Client: How does a small helical binder grip a site where exposed hydrophobic side chains sit beside lysines, an arginine and hydroxyl groups? The target is a bacterial DUF4387 domain-containing protein, and the minibinder has 78 residues.

Target sequence: MKKLYQIAKLIRSKNAGPFTITLDVIFPDAESYKAVLATGALDKEAIAQLYGIQKDKMQRYELPLANAVKFSYPRAVPSGDFLDDDLYGCQQHAPLVMLNIPL

Starting design: SPEPDEAEIIEILTILIKMALAGNNDEKIIKKFLDEIKELAPNLEKLSDAIKKLLTKLALESTSFRVSEFYSELINNQ

Consultant: It has to cover nonpolar surface while replacing the hydrogen bonds that polar groups lose when water is pushed out. All structures and binding effects here are computational predictions, with no experimental measurements behind them. Each variant is made from the best design so far, the reference, and compared with it.

Client: What does Phe65→Asp do in the binder's fourth helix?

Consultant: Predicted binding is much stronger, and this variant becomes the reference. Phenylalanine only grazes target Tyr61, whereas aspartate rests against it and hydrogen-bonds to both target Tyr61 and Ser72. A carboxylate probably suits this spot because it can accept hydrogen bonds from those hydroxyls, which a phenyl ring leaves unpartnered.

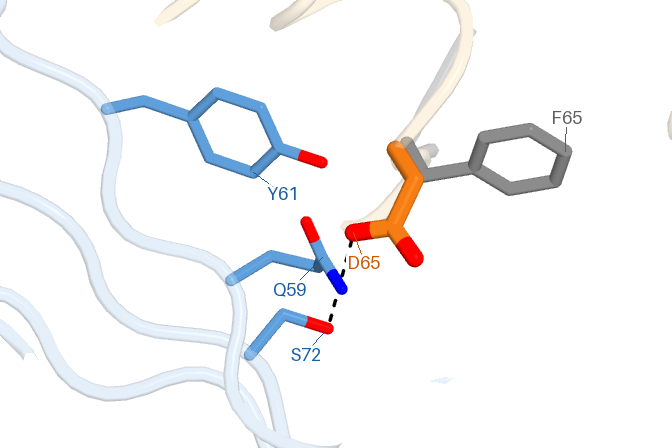
Phe65→Asp, with the old side chain in gray, the new one in orange, and target Gln59, Tyr61 and Ser72 in blue. Dashes in these pictures mark polar contacts in a single prediction; the description keeps to bonds found in a majority of the models.

Client: And Glu36→Arg, in the second helix?

Consultant: Computed binding is about the same, so the reference stays. Neither side chain makes a lasting contact with the target, which may be why reversing the charge matters so little.

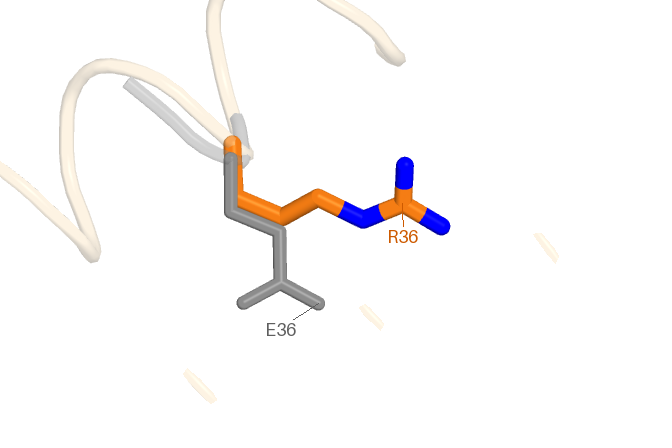
Glu36→Arg, with no target residue near enough to draw.

Client: What about Glu69→Gln, in the fourth helix?

Consultant: Predicted binding is essentially unchanged, and Glu69 is kept. The glutamate lies against target Tyr61, while glutamine only brushes it. Neither that packing nor the negative charge seems to contribute much.

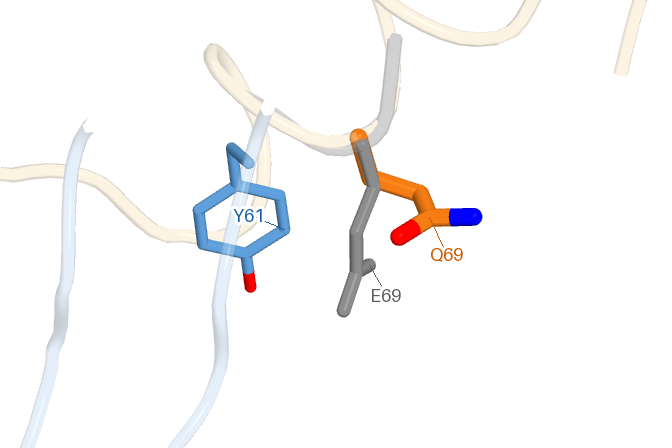
Glu69→Gln beside target Tyr61.

Client: How do Ala59→Leu and Leu60→Trp fare together in the third helix?

Consultant: The modelled interface deteriorates, and the pair is dropped. Binder Leu59 extends alanine's contact with target Leu63 to Leu65 and Ala66, adding a backbone hydrogen bond to target Lys70. Binder Trp60 gains a hydrogen bond to the backbone of target Ala66 but gives up target Leu63. Meanwhile, binder Lys52 and Thr56 leave target Leu65, and binder Asp65 loses its bond to target Tyr61. The added bulk may shift the binder, though neither mutation can be blamed alone.

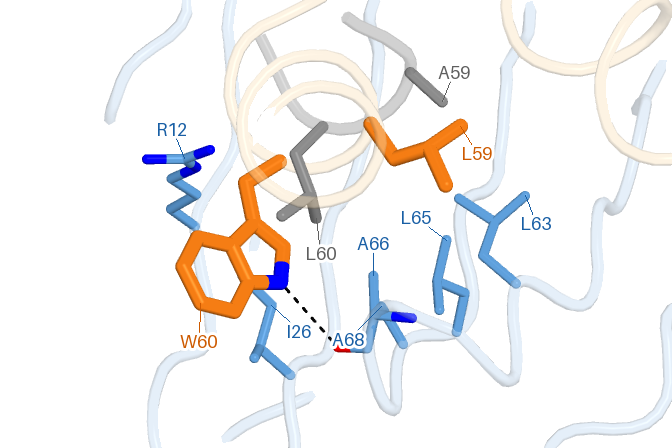
Ala59→Leu and Leu60→Trp among target Arg12, Ile26, Leu63, Leu65, Ala66 and Ala68.

Client: What happens with Ser68→Leu, in the fourth helix?

Consultant: Computed binding goes down, so serine stays. Leucine still touches target Tyr61 and also reaches target Lys70. However, binder Asp65 stops packing against that tyrosine, and binder Tyr71 loses its contact with target Pro64 and its hydrogen bond to the backbone of target Leu65. A small residue here apparently lets its neighbours settle.

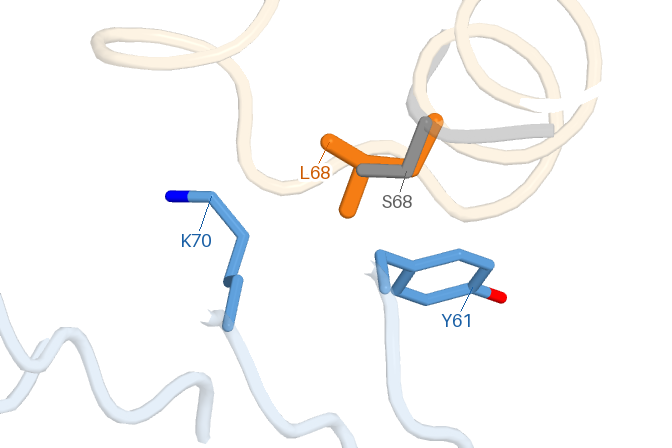
Ser68→Leu with target Tyr61 and Lys70.

Client: And Glu61→Tyr, at the end of the third helix?

Consultant: This variant is expected to be a weaker binder and is set aside. Either residue makes the same backbone hydrogen bond to target Lys14, so the contacts do not explain the loss.

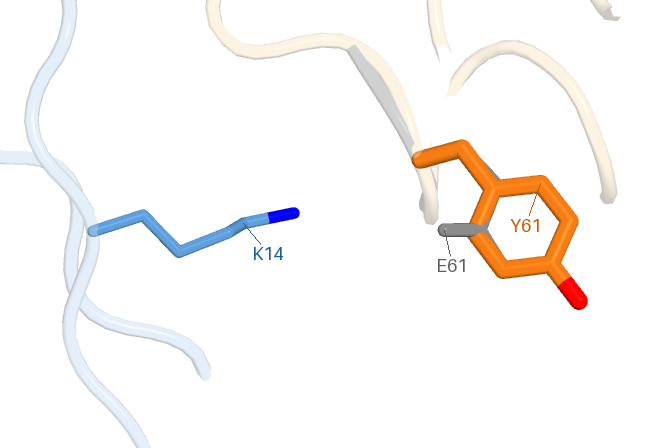
Glu61→Tyr next to target Lys14.

Client: What does Ile75→Trp do, near the binder's C-terminus?

Consultant: It is predicted to destabilize the complex, so isoleucine remains. Tryptophan keeps the contact with target Leu65 and spreads onto target Pro64. Binder Tyr71 then loses that proline and its bond to the target Leu65 backbone, and binder Lys52 loses that leucine too. The large ring seems to compete for surface already in use.

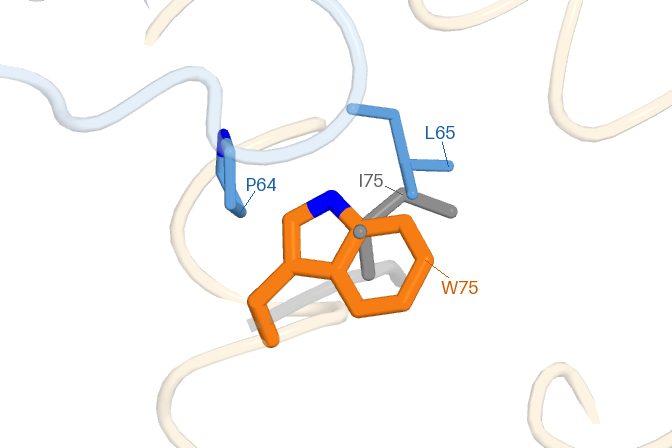
Ile75→Trp against target Pro64 and Leu65.

Client: Suppose Thr56→Tyr is combined with Tyr71→Trp?

Consultant: Predicted binding is far weaker, and the reference holds. In the reference, binder Thr56 sits against target Leu65 and Ala66, while binder Tyr71 covers target Leu63 and Pro64 and bonds to the Leu65 backbone. The variant cannot be placed reliably on the target, so its contacts are unknown. Crowding is plausible, but either mutation could be responsible.

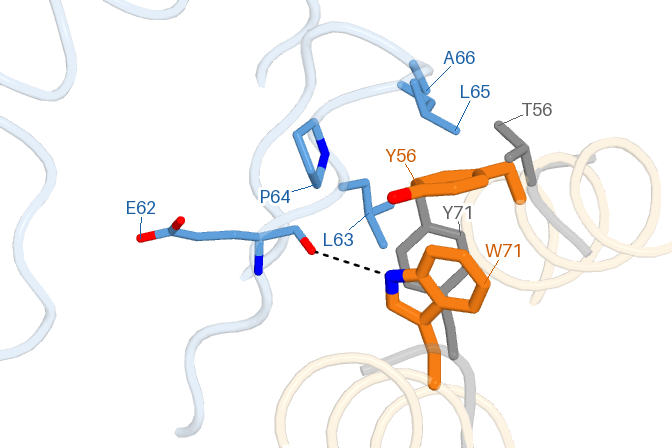
Thr56→Tyr and Tyr71→Trp with target Glu62, Leu63, Pro64, Leu65 and Ala66.

Client: What about Ser68→Met with Ile75→Tyr?

Consultant: Computed binding goes down sharply, and neither is kept. Methionine adds target Lys70 to serine's contact with target Tyr61, and binder Tyr75 stays on target Leu65. A salt bridge even appears between binder Glu61 and target Arg12. Yet binder Asp65 and Glu69 stop packing against target Tyr61, and binder Lys52 leaves target Leu65. As with the single enlargements at these positions, new contacts seem not to repay the disturbance.

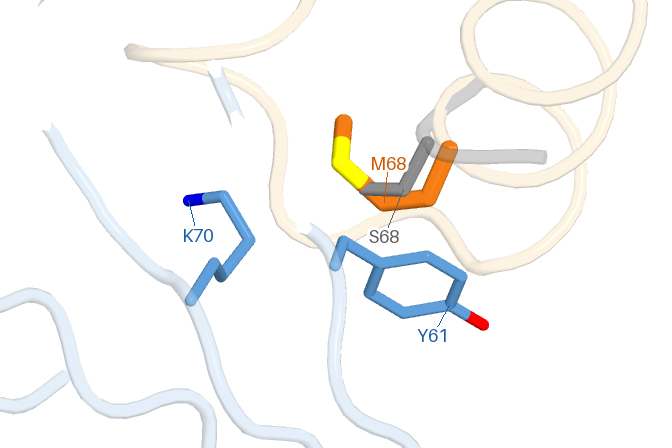
Ser68→Met beside target Tyr61 and Lys70.

Client: And Thr56→Ser with Glu69→Asn?

Consultant: The modelled interface is about as good as before, leaving the reference in place. Serine only skims target Leu65 and Ala66, where threonine packs, and asparagine maintains the contact with target Tyr61. Binder Leu60 gains a backbone hydrogen bond to target Lys70. Both positions appear to tolerate a shorter side chain, at least together.

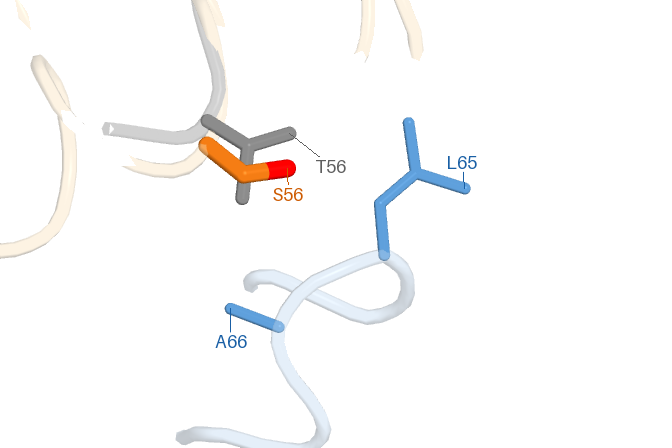
Thr56→Ser near target Leu65 and Ala66.

Client: In the loop between the third and fourth helices, what does Thr63→Trp do?

Consultant: Predicted binding is weaker, so it is not carried forward. Threonine nestles against target Lys14, Ala16 and Thr22; tryptophan trades Thr22 for target Asn15. Binder Ser62 also loses its backbone hydrogen bond to target Lys70, and binder Leu60 leaves target Ile26. The indole is probably too large for the loop to stay seated.

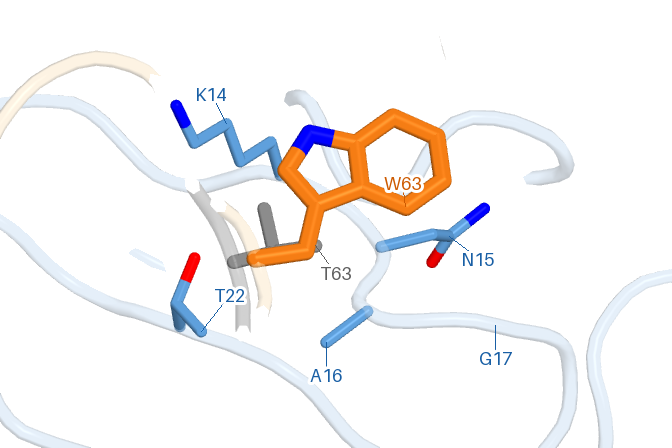
Thr63→Trp with target Lys14, Asn15, Ala16, Gly17 and Thr22.

Client: And Thr63→Val?

Consultant: Computed binding hardly moves, and threonine is retained. Valine has nearly the same branched shape and meets the same target residues, Lys14, Ala16 and Thr22. This suggests that fit matters more here than the hydroxyl.

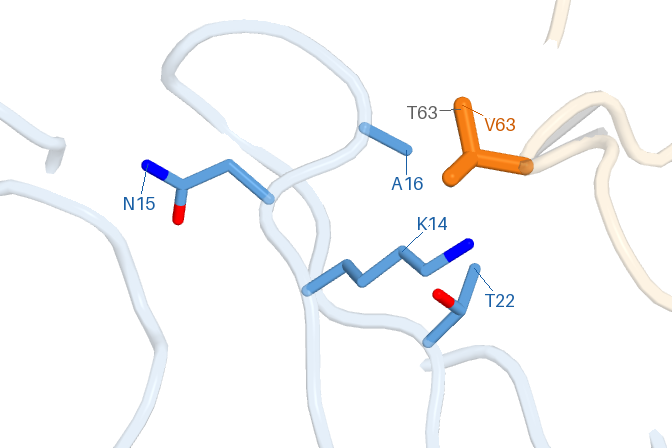
Thr63→Val with target Lys14, Asn15, Ala16 and Thr22.

Client: How does Asp65→Trp fare?

Consultant: The modelled interface deteriorates, so aspartate stays. The hydrogen bonds to target Tyr61 and Ser72 disappear, leaving only a glancing contact with the tyrosine. Like the original phenylalanine, tryptophan seems a poor partner for these hydroxyls.

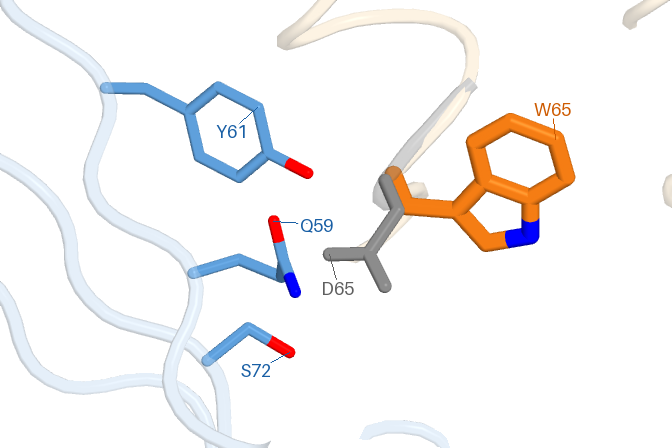
Asp65→Trp facing target Gln59, Tyr61 and Ser72.

Client: What about Ala59→Thr with Phe70→Leu?

Consultant: Computed binding goes up, and both mutations enter the reference. Threonine keeps alanine's contact with target Leu63 and adds a backbone hydrogen bond to target Lys70. Binder Leu60 gains a backbone bond to target Lys14, and binder Tyr71 now leans on target Leu65. Binder position 70 has no persistent target contact with either residue, though it might affect how the helices sit. The credit belongs to the pair.

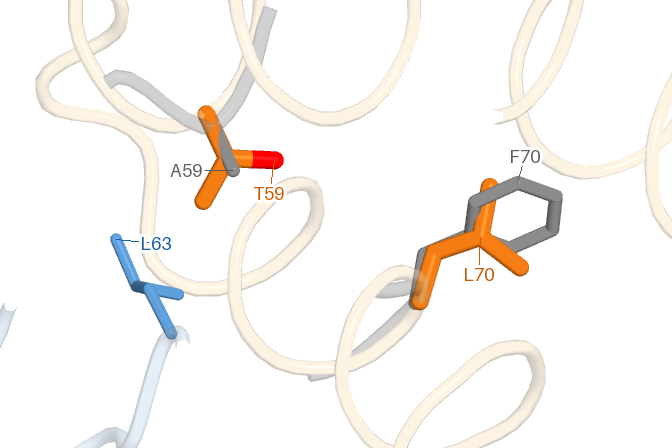
Ala59→Thr and Phe70→Leu, with target Leu63.

Client: What happens when Glu61→Asp accompanies Asp65→His?

Consultant: The variant is expected to be a much weaker binder and is dropped. It has no dependable bound arrangement to compare with the reference, where binder Glu61 makes a backbone bond to target Lys14 and binder Asp65 bonds to target Tyr61 and Ser72. Losing Asp65 is a likely contributor, given the other variants there, but the effects are not separated.

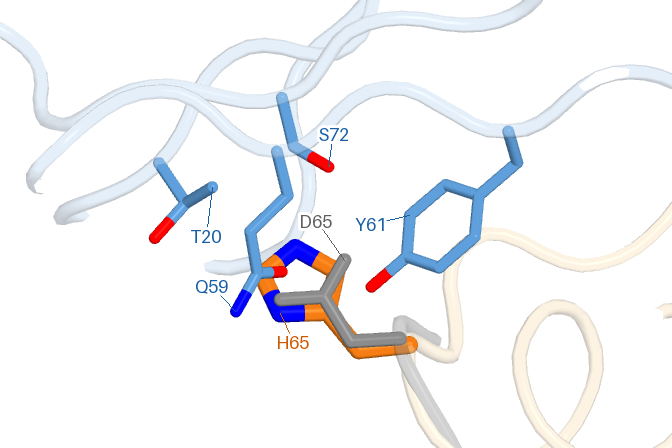
Asp65→His with target Thr20, Gln59, Tyr61 and Ser72.

Client: And Ser62→Tyr, in the loop?

Consultant: It is predicted to destabilize the complex severely, so serine remains. Serine's backbone hydrogen bond to target Lys70 gives way to a marginal contact. The backbone bonds from binder Thr59 to target Lys70 and from binder Glu61 to target Lys14 vanish too. Backbone bonding requires a close approach, which a bulky side chain may prevent.

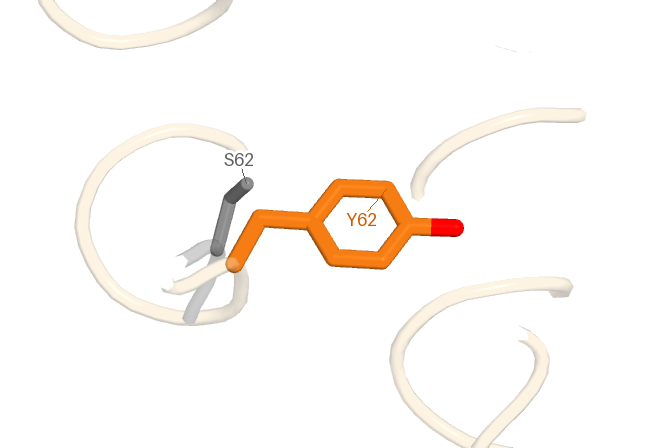
Ser62→Tyr, with no target residue within drawing range.

Client: What does Ser62→Lys do alongside Tyr71→Ile?

Consultant: Predicted binding is far weaker, and neither is adopted. The binder's placement becomes too uncertain to assign contacts. Isoleucine lacks the reach and hydroxyl of tyrosine, which spans target Leu63, Pro64 and Leu65, and lysine might upset the loop's bond to target Lys70. Either or both could matter.

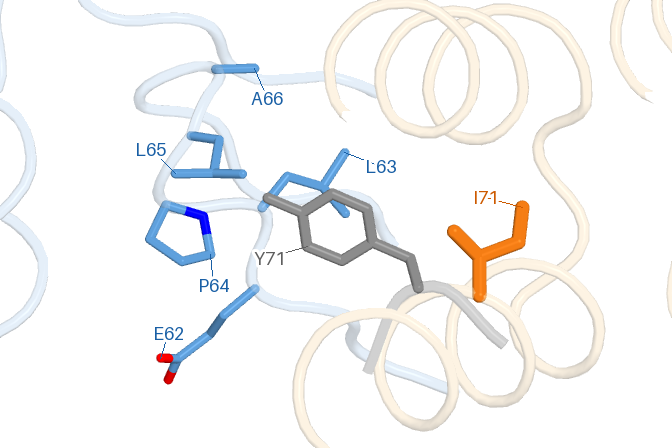
Tyr71→Ile, overlaid on the reference pose, with target Glu62, Leu63, Pro64, Leu65 and Ala66.

Client: How about Phe33→Lys with Asn43→Arg, in the second helix?

Consultant: Together they are predicted to stabilize the complex, and this variant becomes the reference. Neither position steadily touches the target before or after, so the contacts offer no explanation. An effect on the binder's fold or overall charge is conceivable.

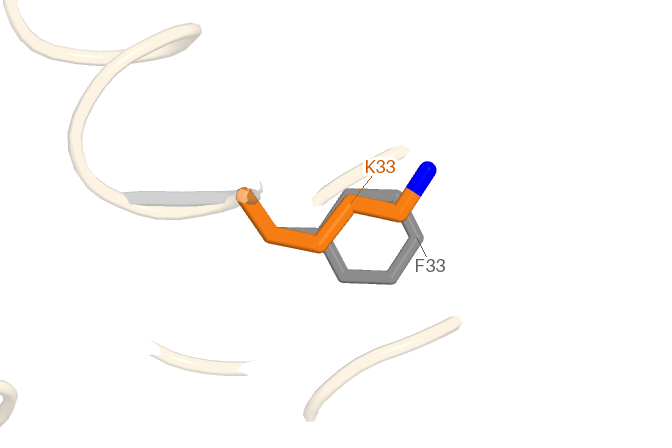
Phe33→Lys, with no target residue close enough to show.

Client: And Ile75→Leu with Asn76→Asp?

Consultant: The modelled interface deteriorates greatly, so the reference stands. Leucine still meets target Leu65, but aspartate loses asparagine's hydrogen bond to the backbone of target Glu62 and its packing against target Pro64. An amide can donate a hydrogen bond to a backbone carbonyl, whereas a carboxylate cannot. That is a plausible cause, though the leucine may contribute.

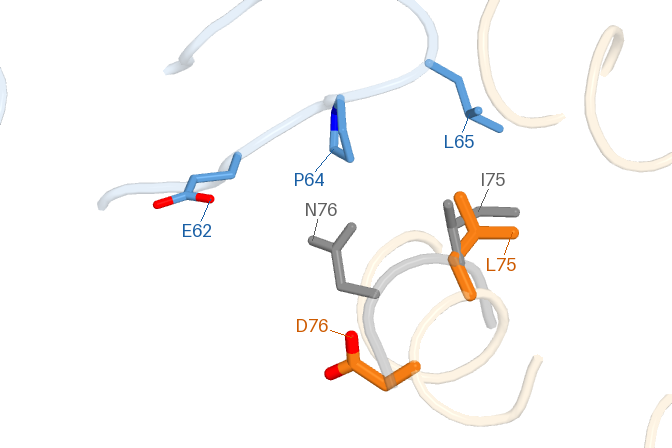
Ile75→Leu and Asn76→Asp with target Glu62, Pro64 and Leu65.

Client: Which design comes out best overall?

Consultant: The one carrying Phe65→Asp, Ala59→Thr, Phe70→Leu, Phe33→Lys and Asn43→Arg. It is expected to be a much stronger binder than the start, and its interface is predicted with confidence.

Final design: SPEPDEAEIIEILTILIKMALAGNNDEKIIKKKLDEIKELAPRLEKLSDAIKKLLTKLTLESTSDRVSELYSELINNQ

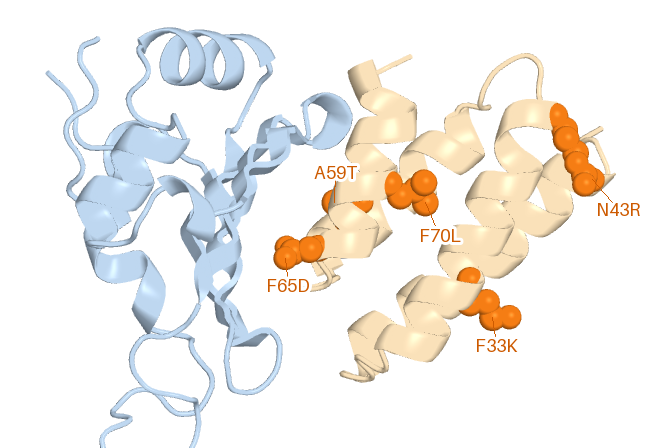
The final complex, with the target in pale blue, the binder in pale orange, and side chains that differ from the start as orange spheres.

Client: So what does this target want from a binder?

Consultant: The predictions most clearly favor aspartate at binder position 65, paired with the hydroxyls of target Tyr61 and Ser72. They also favor close backbone hydrogen bonding from binder residues 59 to 62 to target Arg12, Lys14 and Lys70. That stretch does best with Thr59 (introduced alongside Leu70), Leu60, Glu61 and a small Ser62, followed by a compact threonine or valine at 63.

The target's hydrophobic run from Leu63 to Ala66 is covered by binder Lys52, Thr56, Thr59, Leu60, Tyr71 and Ile75. Binder Tyr71 and Asn76 add hydrogen bonds to the target's backbone, so side chains able to donate them appear preferable. Binder position 68 is favored small, while 69 accepts neutral amides.

The predictions argue against aromatic residues at binder positions 61, 62, 63, 65 and 75, extra bulk at 68 or at 59 and 60 together, and probably a carboxylate at 76. On this surface, a larger side chain often gains a contact of its own while costing its neighbours theirs.